# Mutating a minibinder against an HPr family phosphocarrier protein

## The starting design

The starting design was an 88-residue minibinder set against an HPr family phosphocarrier protein from Bacillaceae. All structures and binding changes here were computed from predicted interfaces, not measured.

Target sequence: MYEIISSDLKINKKLPITQIMALYQTVRNYDGNVYFLSNHKVIDAAKLSKLVSLMLTLNEKSSIKVVIEGQKVQNMINKVTNCCGTAAEKNQNNYKFYVNPTDTVQIL

Starting binder: QSSSRSRRRRFYFAERNNGGGGEPVEYEVDDDDDDAHAAGRLFVRMASSSPAIRRRMRFLSRRLARAVERGNDDDVDEVVMEMLRILA

Predicted structure:
Amino acid sequence: MYEIISSDLKINKKLPITQIMALYQTVRNYDGNVYFLSNHKVIDAAKLSKLVSLMLTLNEKSSIKVVIEGQKVQNMINKVTNCCGTAAEKNQNNYKFYVNPTDTVQIL
Amino acid sequence: QSSSRSRRRRFYFAERNNGGGGEPVEYEVDDDDDDAHAAGRLFVRMASSSPAIRRRMRFLSRRLARAVERGNDDDVDEVVMEMLRILA
């Protein structure tokens, strides 16, 4: 069964390049999908050029939304947050859904 | 759809203003090439402290642009990863 979780992350400072690389590897090892939303743009975190362009251009105090779909999404959101270290704060609002892989998903 | 995961997920994001009364806004996953070209330019600028590293980054930037034009996503990510290792 596929699950979807979303969470808001407040970015306090830019991620170092080594943390961006660790985040990418974490996403590539996940049997599911990870997306980021910023400024009305959704990027696939498994595409490194998209991930890097987003992460290196974020300003301090930017807010982004992470969306994870697959299995064990609570574990995966925790891994993504940990890769961000002290650069990001996790919002308290996590929204979890159970969906078919082909459904369009409403994210709050 | 030619990507290995093929189907692009569509998302609706609700407006936060009215506690659930807002209209969802549909988004598709961004797929244009602009971010790859922008990343290449940024990497060259970040390498400016060493002429030898800057030369290598300019070479990799040209390789990146060719990979983007050919539509080879694996080659794009490989070149980007190499550029990141230099900058790390």

The binder covered two surfaces. Its first strand paired with the target's backbone at Val105 and Ile107, laying binder Phe11 and Phe13 on the target's strands. Its second and fourth helices met a helical patch that included target Ile17, Met21, Leu48, Val52 and Leu56. Binder aspartates formed salt bridges with target Lys41, Lys47 and Lys50.

Each mutant was compared with its parent, the best design up to that point.

## L84W

Binder Leu84, in the fourth helix, nestled among target Ile17, Met21, Leu48 and Val52. With L84W, the mutant was predicted to be a far looser binder than the parent. It could not be placed reliably on the target, perhaps because tryptophan was too bulky for this hydrophobic pocket.

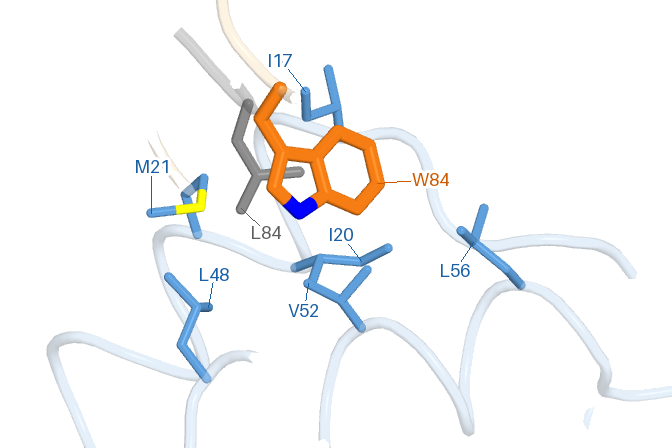
L84W, with the old side chain gray, the new one orange, and target residues including Ile17, Met21, Leu48 and Val52 blue. Dashes in these pictures mark polar contacts in a single prediction; a bond that most other predictions lack is treated as absent in the text.

## D32Y

Binder Asp32, in a loop, held target Lys50 through a salt bridge and a backbone hydrogen bond. The model indicated that D32Y weakened the interface. Only the backbone bond survived, and binder Asp35 lost its hydrogen bond to target Ser53. Besides removing a charge, the large ring may have disturbed its neighbors.

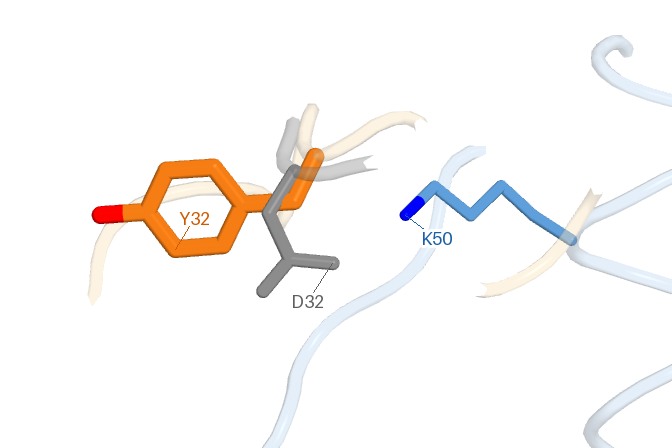
D32Y beside target Lys50.

## R16M

Binder Arg16, also in a loop, only grazed target Asp8. In the modelled complex, R16M bound about as favorably as the parent. Methionine found no lasting contact, suggesting that this position contributed little.

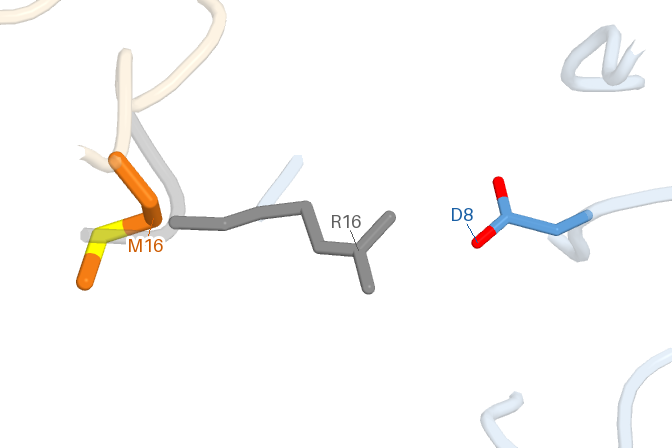
R16M near target Asp8.

## L84V

L84V shortened the binder leucine that rested on target Ile17, Met21, Leu48 and Val52. The predicted result was a much looser binder, with no dependable placement on the target. Since tryptophan had also failed, the pocket probably required a particular size and shape as well as hydrophobicity.

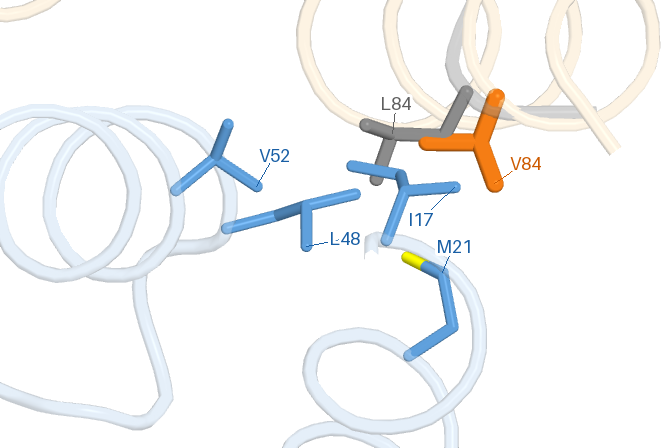
L84V among target Ile17, Met21, Leu48 and Val52.

## R8I and L87E

Binder Arg8, in the first helix, lay near the like charge of target Lys47, while binder Leu87 leaned on target Ile17. Together, R8I and L87E weakened the modelled interface. Ile8 had no steady partner and Glu87 only brushed Ile17, although binder Val80 gained contact with target Val52. A charge beside a hydrophobic residue may have outweighed any relief of repulsion, but neither mutation was tested alone.

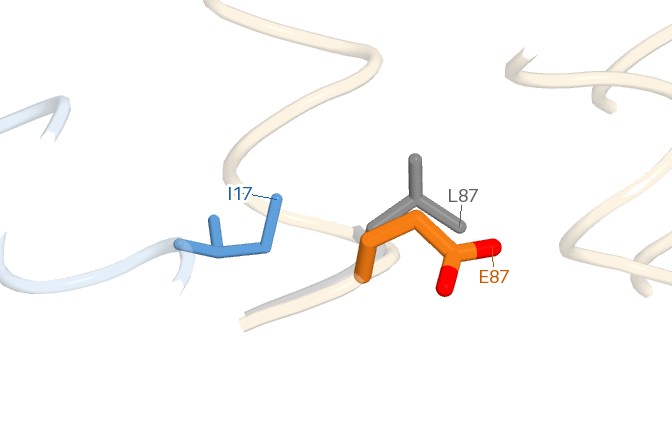
L87E beside target Ile17.

## A36S

Binder Ala36, in the second helix, lightly touched target Ser49. A36S was computed to bind less favorably than the parent. Serine gained a hydrogen bond to Ser49, but binder Asp35 lost its own to target Ser53, which was possibly a poor exchange.

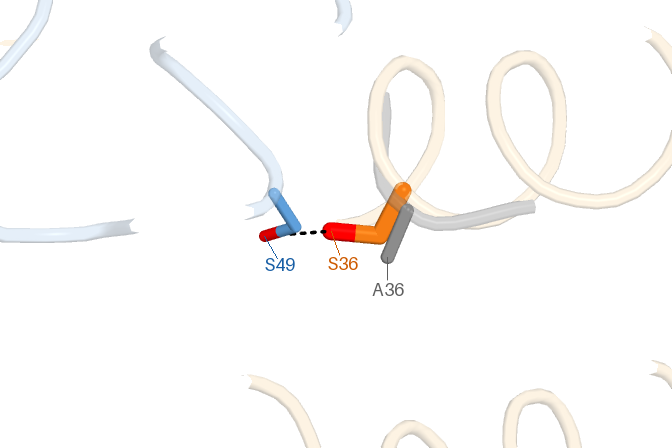
A36S beside target Ser49.

## A38T

Binder Ala38, in the same helix, had no consistent contact with the target. A38T gave a tighter predicted binder and became the parent. Threonine just reached target Ser53 and Thr57, while binder Leu87 came off target Ile17. A small polar side chain may have suited these polar neighbors, though such faint contacts hardly explained the gain.

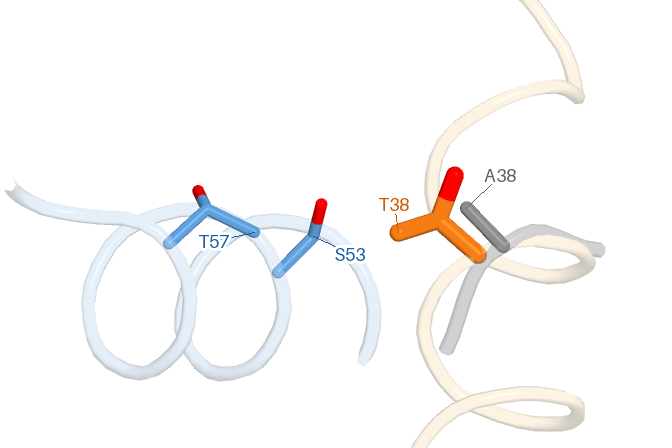
A38T near target Ser53 and Thr57.

## Y27L

Binder Tyr27, in the second strand, lay against target His40 and Val42 and hydrogen-bonded to the histidine. According to the model, Y27L left the interface about as strong, and it was not kept. Leucine retained both packing partners, so the hydrogen bond appeared dispensable.

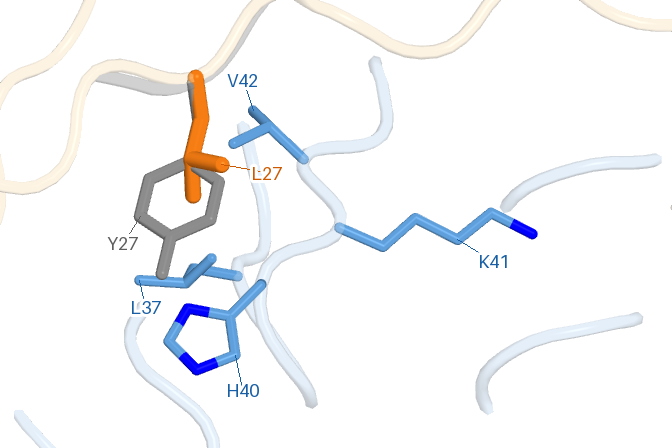
Y27L with target Leu37, His40, Lys41 and Val42.

## V80I

Binder Val80, in the fourth helix, touched target Leu48 and Ser49. In the predicted complex, V80I bound about as well as the parent, so valine stayed. Isoleucine met the same two residues, and its extra carbon apparently added little.

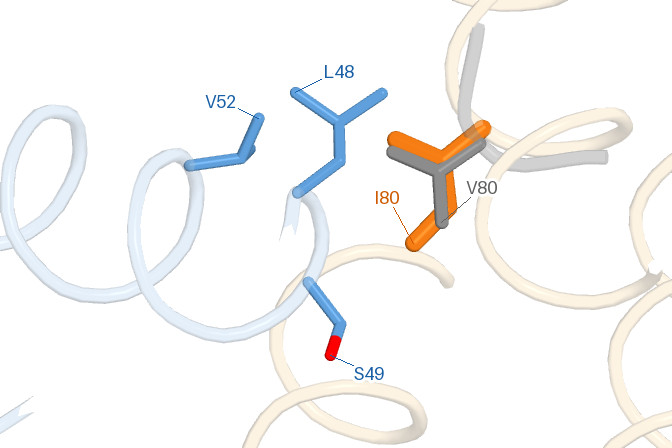
V80I with target Leu48, Ser49 and Val52.

## A39W and L84S

Binder Ala39 skimmed target Val52, which also lined the pocket around binder Leu84. Combining A39W and L84S produced a far looser predicted binder, and no reliable arrangement of the complex emerged. Putting polar serine in that sensitive pocket was a plausible cause, but crowding by Trp39 could also have contributed.

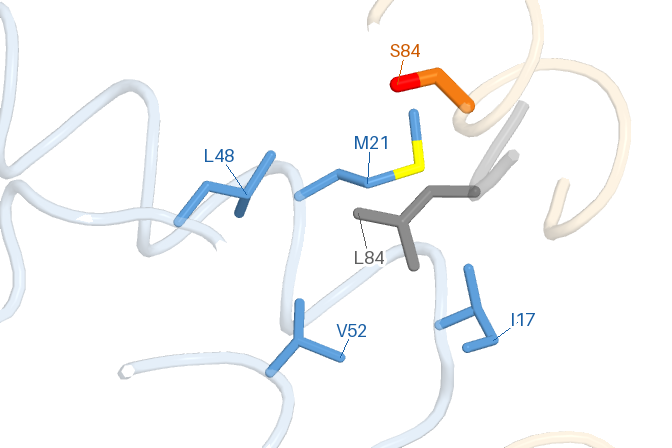
L84S, with the mutant laid onto the parent's pose, among target Ile17, Met21, Leu48 and Val52.

## D32S and F43Y

Binder Asp32 paired with target Lys50, and binder Phe43, in the second helix, rested on target Val52. The model found that D32S with F43Y greatly weakened the interface. Ser32 kept only the backbone hydrogen bond, and Tyr43 had no stable contact. The tyrosine hydroxyl may have been ill suited to the hydrophobic patch, although the two effects were not separated.

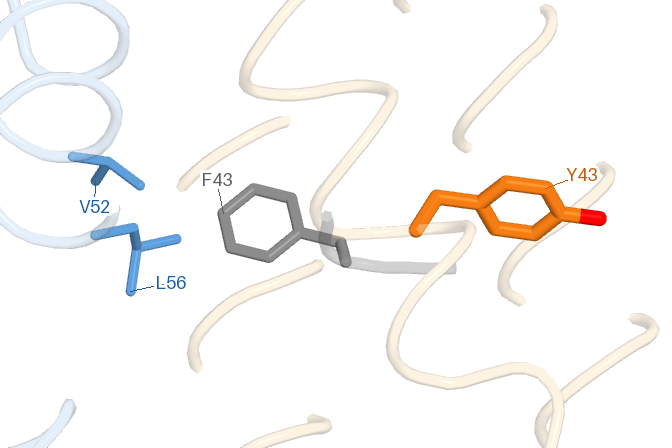
F43Y near target Val52 and Leu56.

## F13Q

Binder Phe13 lay across target Leu37, Lys65 and Ile107. F13Q was computed to bind far less favorably than the parent. Glutamine made only glancing contacts with target Lys65, Ile107 and Leu108, and binder Ala14 lost its backbone hydrogen bond to Ile107. A polar side chain on this largely nonpolar surface probably loosened the strand pairing.

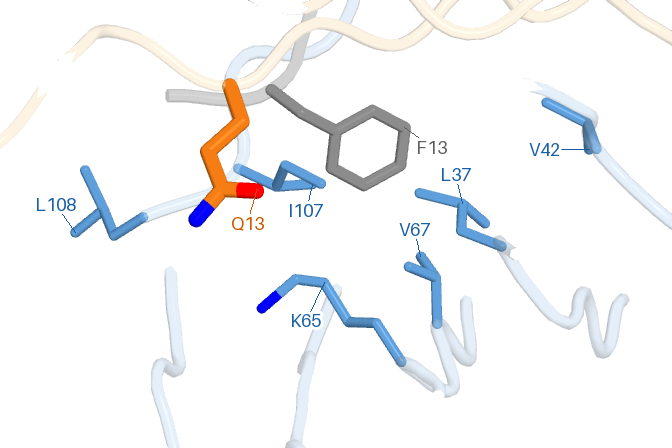
F13Q with target residues including Leu37, Lys65, Ile107 and Leu108.

## R9Y

Binder Arg9, just before the first strand, touched target Tyr35 and Val105 and formed a salt bridge with target Glu69. R9Y yielded a looser predicted binder. Tyrosine still lay against Tyr35 and Glu69, but the salt bridge disappeared, as did binder Ala14's backbone bond to target Ile107. The charge pair may have helped hold the strand in place.

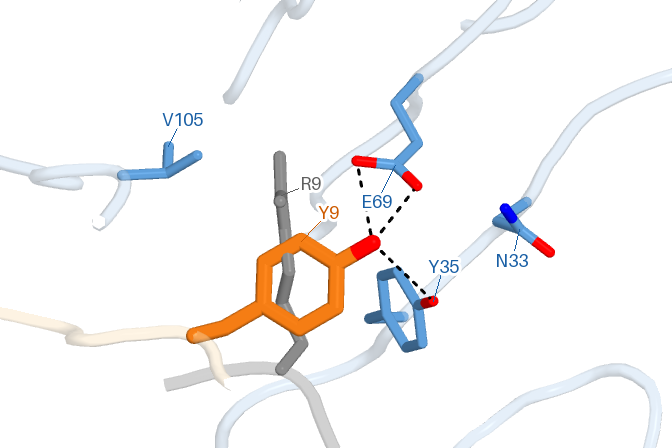
R9Y, with the parent laid onto the mutant's pose, near target Asn33, Tyr35, Glu69 and Val105.

## F13V and D32G

Binder Phe13 covered target Leu37, Lys65 and Ile107, while binder Asp32 engaged target Lys50. F13V with D32G strengthened the modelled interface, and both were carried forward. Val13 scarcely reached Ile107, and Gly32 kept only the backbone bond to Lys50, so the contacts did not explain the gain. Valine's preference for strands or glycine's freedom in a loop might have helped, but neither could be credited alone.

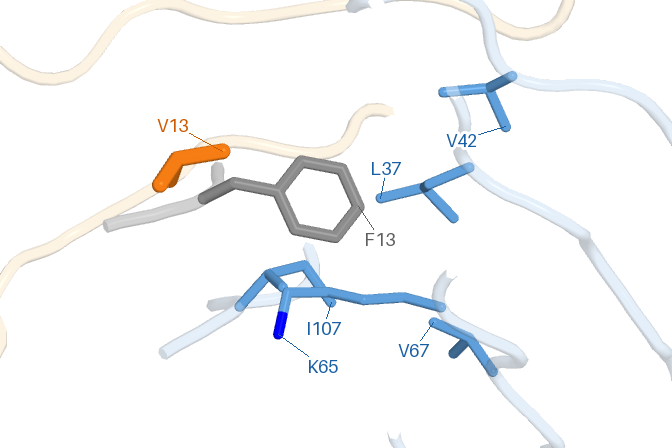
F13V with target residues including Leu37, Lys65 and Ile107.

## R10K

Binder Arg10 formed backbone hydrogen bonds with target Asp103 and Val105. In the computed complex, R10K bound about as favorably as the parent and was not adopted. Lysine preserved both bonds, presumably because they did not involve the side chain.

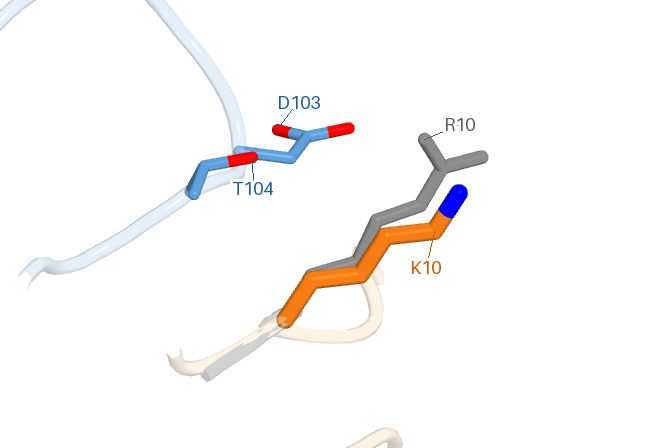
R10K near target Asp103 and Thr104.

## F43L

Binder Phe43 sat against target Val52. F43L was predicted to be a tighter binder and became the parent. Leucine reached both Val52 and target Leu56, while binder Thr38, Ala39 and Met46 settled onto target Ser53, Val52 and Leu56, respectively. A smaller nonpolar side chain probably let the second helix sit closer.

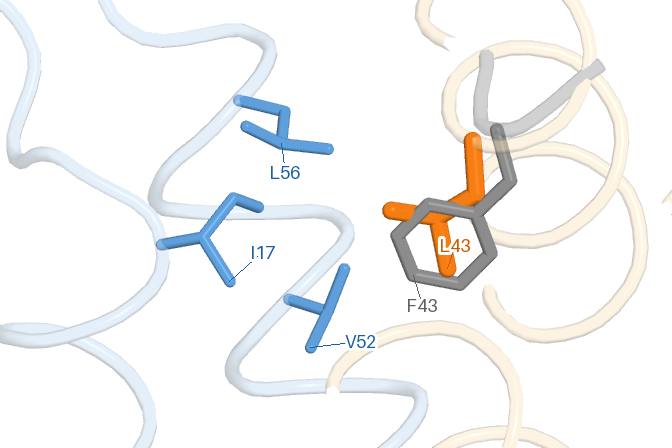
F43L with target Ile17, Val52 and Leu56.

## Y12I

Binder Tyr12 touched target Thr104 and Gln106, and its backbone paired with target Val105 and Ile107. The model judged the interface about equally strong with Y12I, so tyrosine remained. Isoleucine kept only slight contact with Val105 and Ile107, leaving the tolerance unexplained.

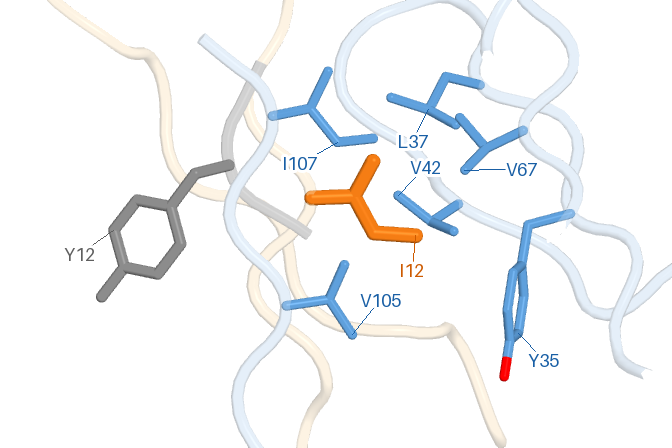
Y12I, with the parent laid onto the mutant's pose, near target residues including Val105 and Ile107.

## F11I

Binder Phe11 spanned target Tyr35, Val42, Val67, Val105 and Ile107. F11I was modelled to bind about as well as the parent and was not retained. Isoleucine still met Tyr35, Val42 and Ile107, suggesting that a smaller hydrophobic group sufficed.

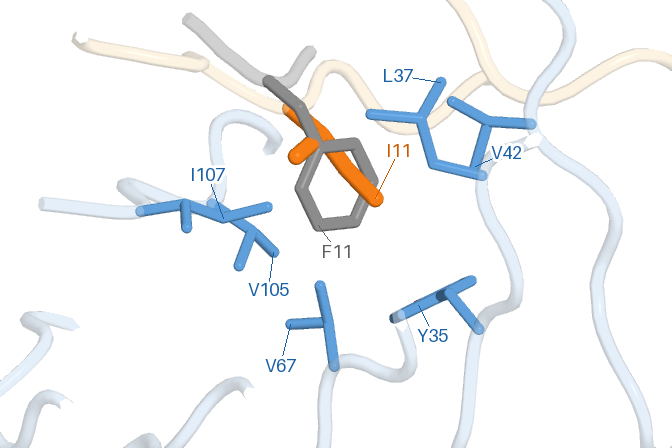
F11I among target residues including Tyr35, Val42, Val67, Val105 and Ile107.

## D35E

Binder Asp35, in the second helix, bridged target Lys41 and Lys50 and hydrogen-bonded to target Ser53. D35E gave a looser predicted binder. Glutamate kept the Lys50 salt bridge but lost the Lys41 bridge and the Ser53 hydrogen bond, and binder Asp30 lost its bridge to Lys50. The longer side chain probably put the same charge in a less useful place.

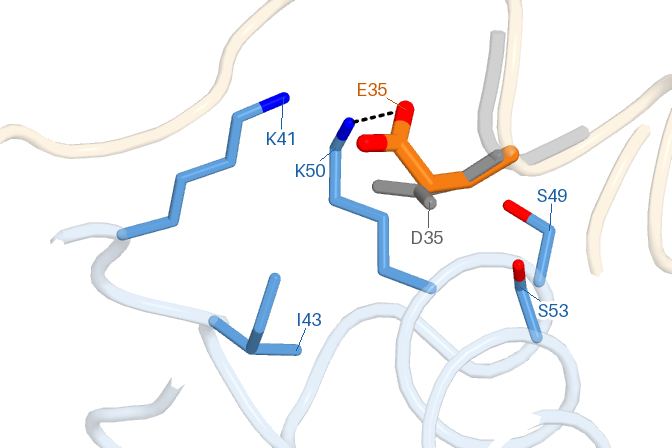
D35E with target residues including Lys41, Lys50 and Ser53.

## The final design: F13V, D32G, A38T and F43L

The best design carried these four mutations and was predicted to bind far better than the starting one.

Final binder: QSSSRSRRRRFYVAERNNGGGGEPVEYEVDDGDDDAHTAGRLLVRMASSSPAIRRRMRFLSRRLARAVERGNDDDVDEVVMEMLRILA

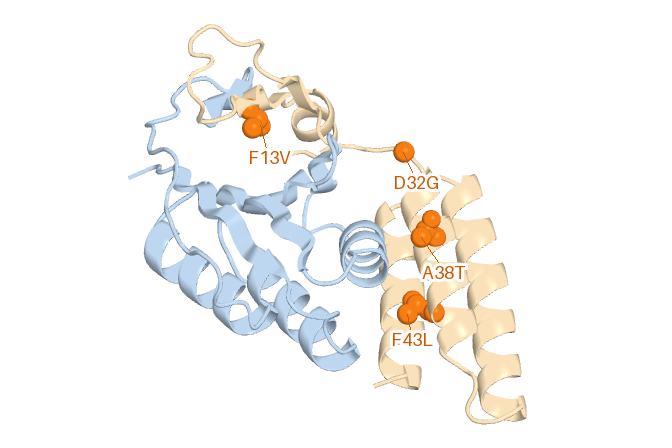
The final complex, with the target pale blue, the binder pale orange and the mutated side chains as orange spheres.

## What this target wanted

On the target's helical patch, the predictions favored closely fitting nonpolar side chains: leucine at binder position 84, and leucine at 43 against target Val52 and Leu56. Nearby, threonine was preferred to alanine at binder position 38.

Along the target's strands, they favored backbone pairing through binder residues 10, 12 and 14, with hydrophobic side chains at 11 and 13 that did not have to be aromatic. The preferred charge pairs joined binder Arg9 to target Glu69, and binder Asp35 to target Lys41 and Lys50. Binder position 32 could do without its charge, at least as glycine alongside Val13.

The predictions argued against resizing binder Leu84, lengthening Asp35, or placing tyrosine at 9 or 32, glutamine at 13 or serine at 36. Polar groups at binder positions 43 and 87 also looked unfavorable, although that evidence came only from double mutants.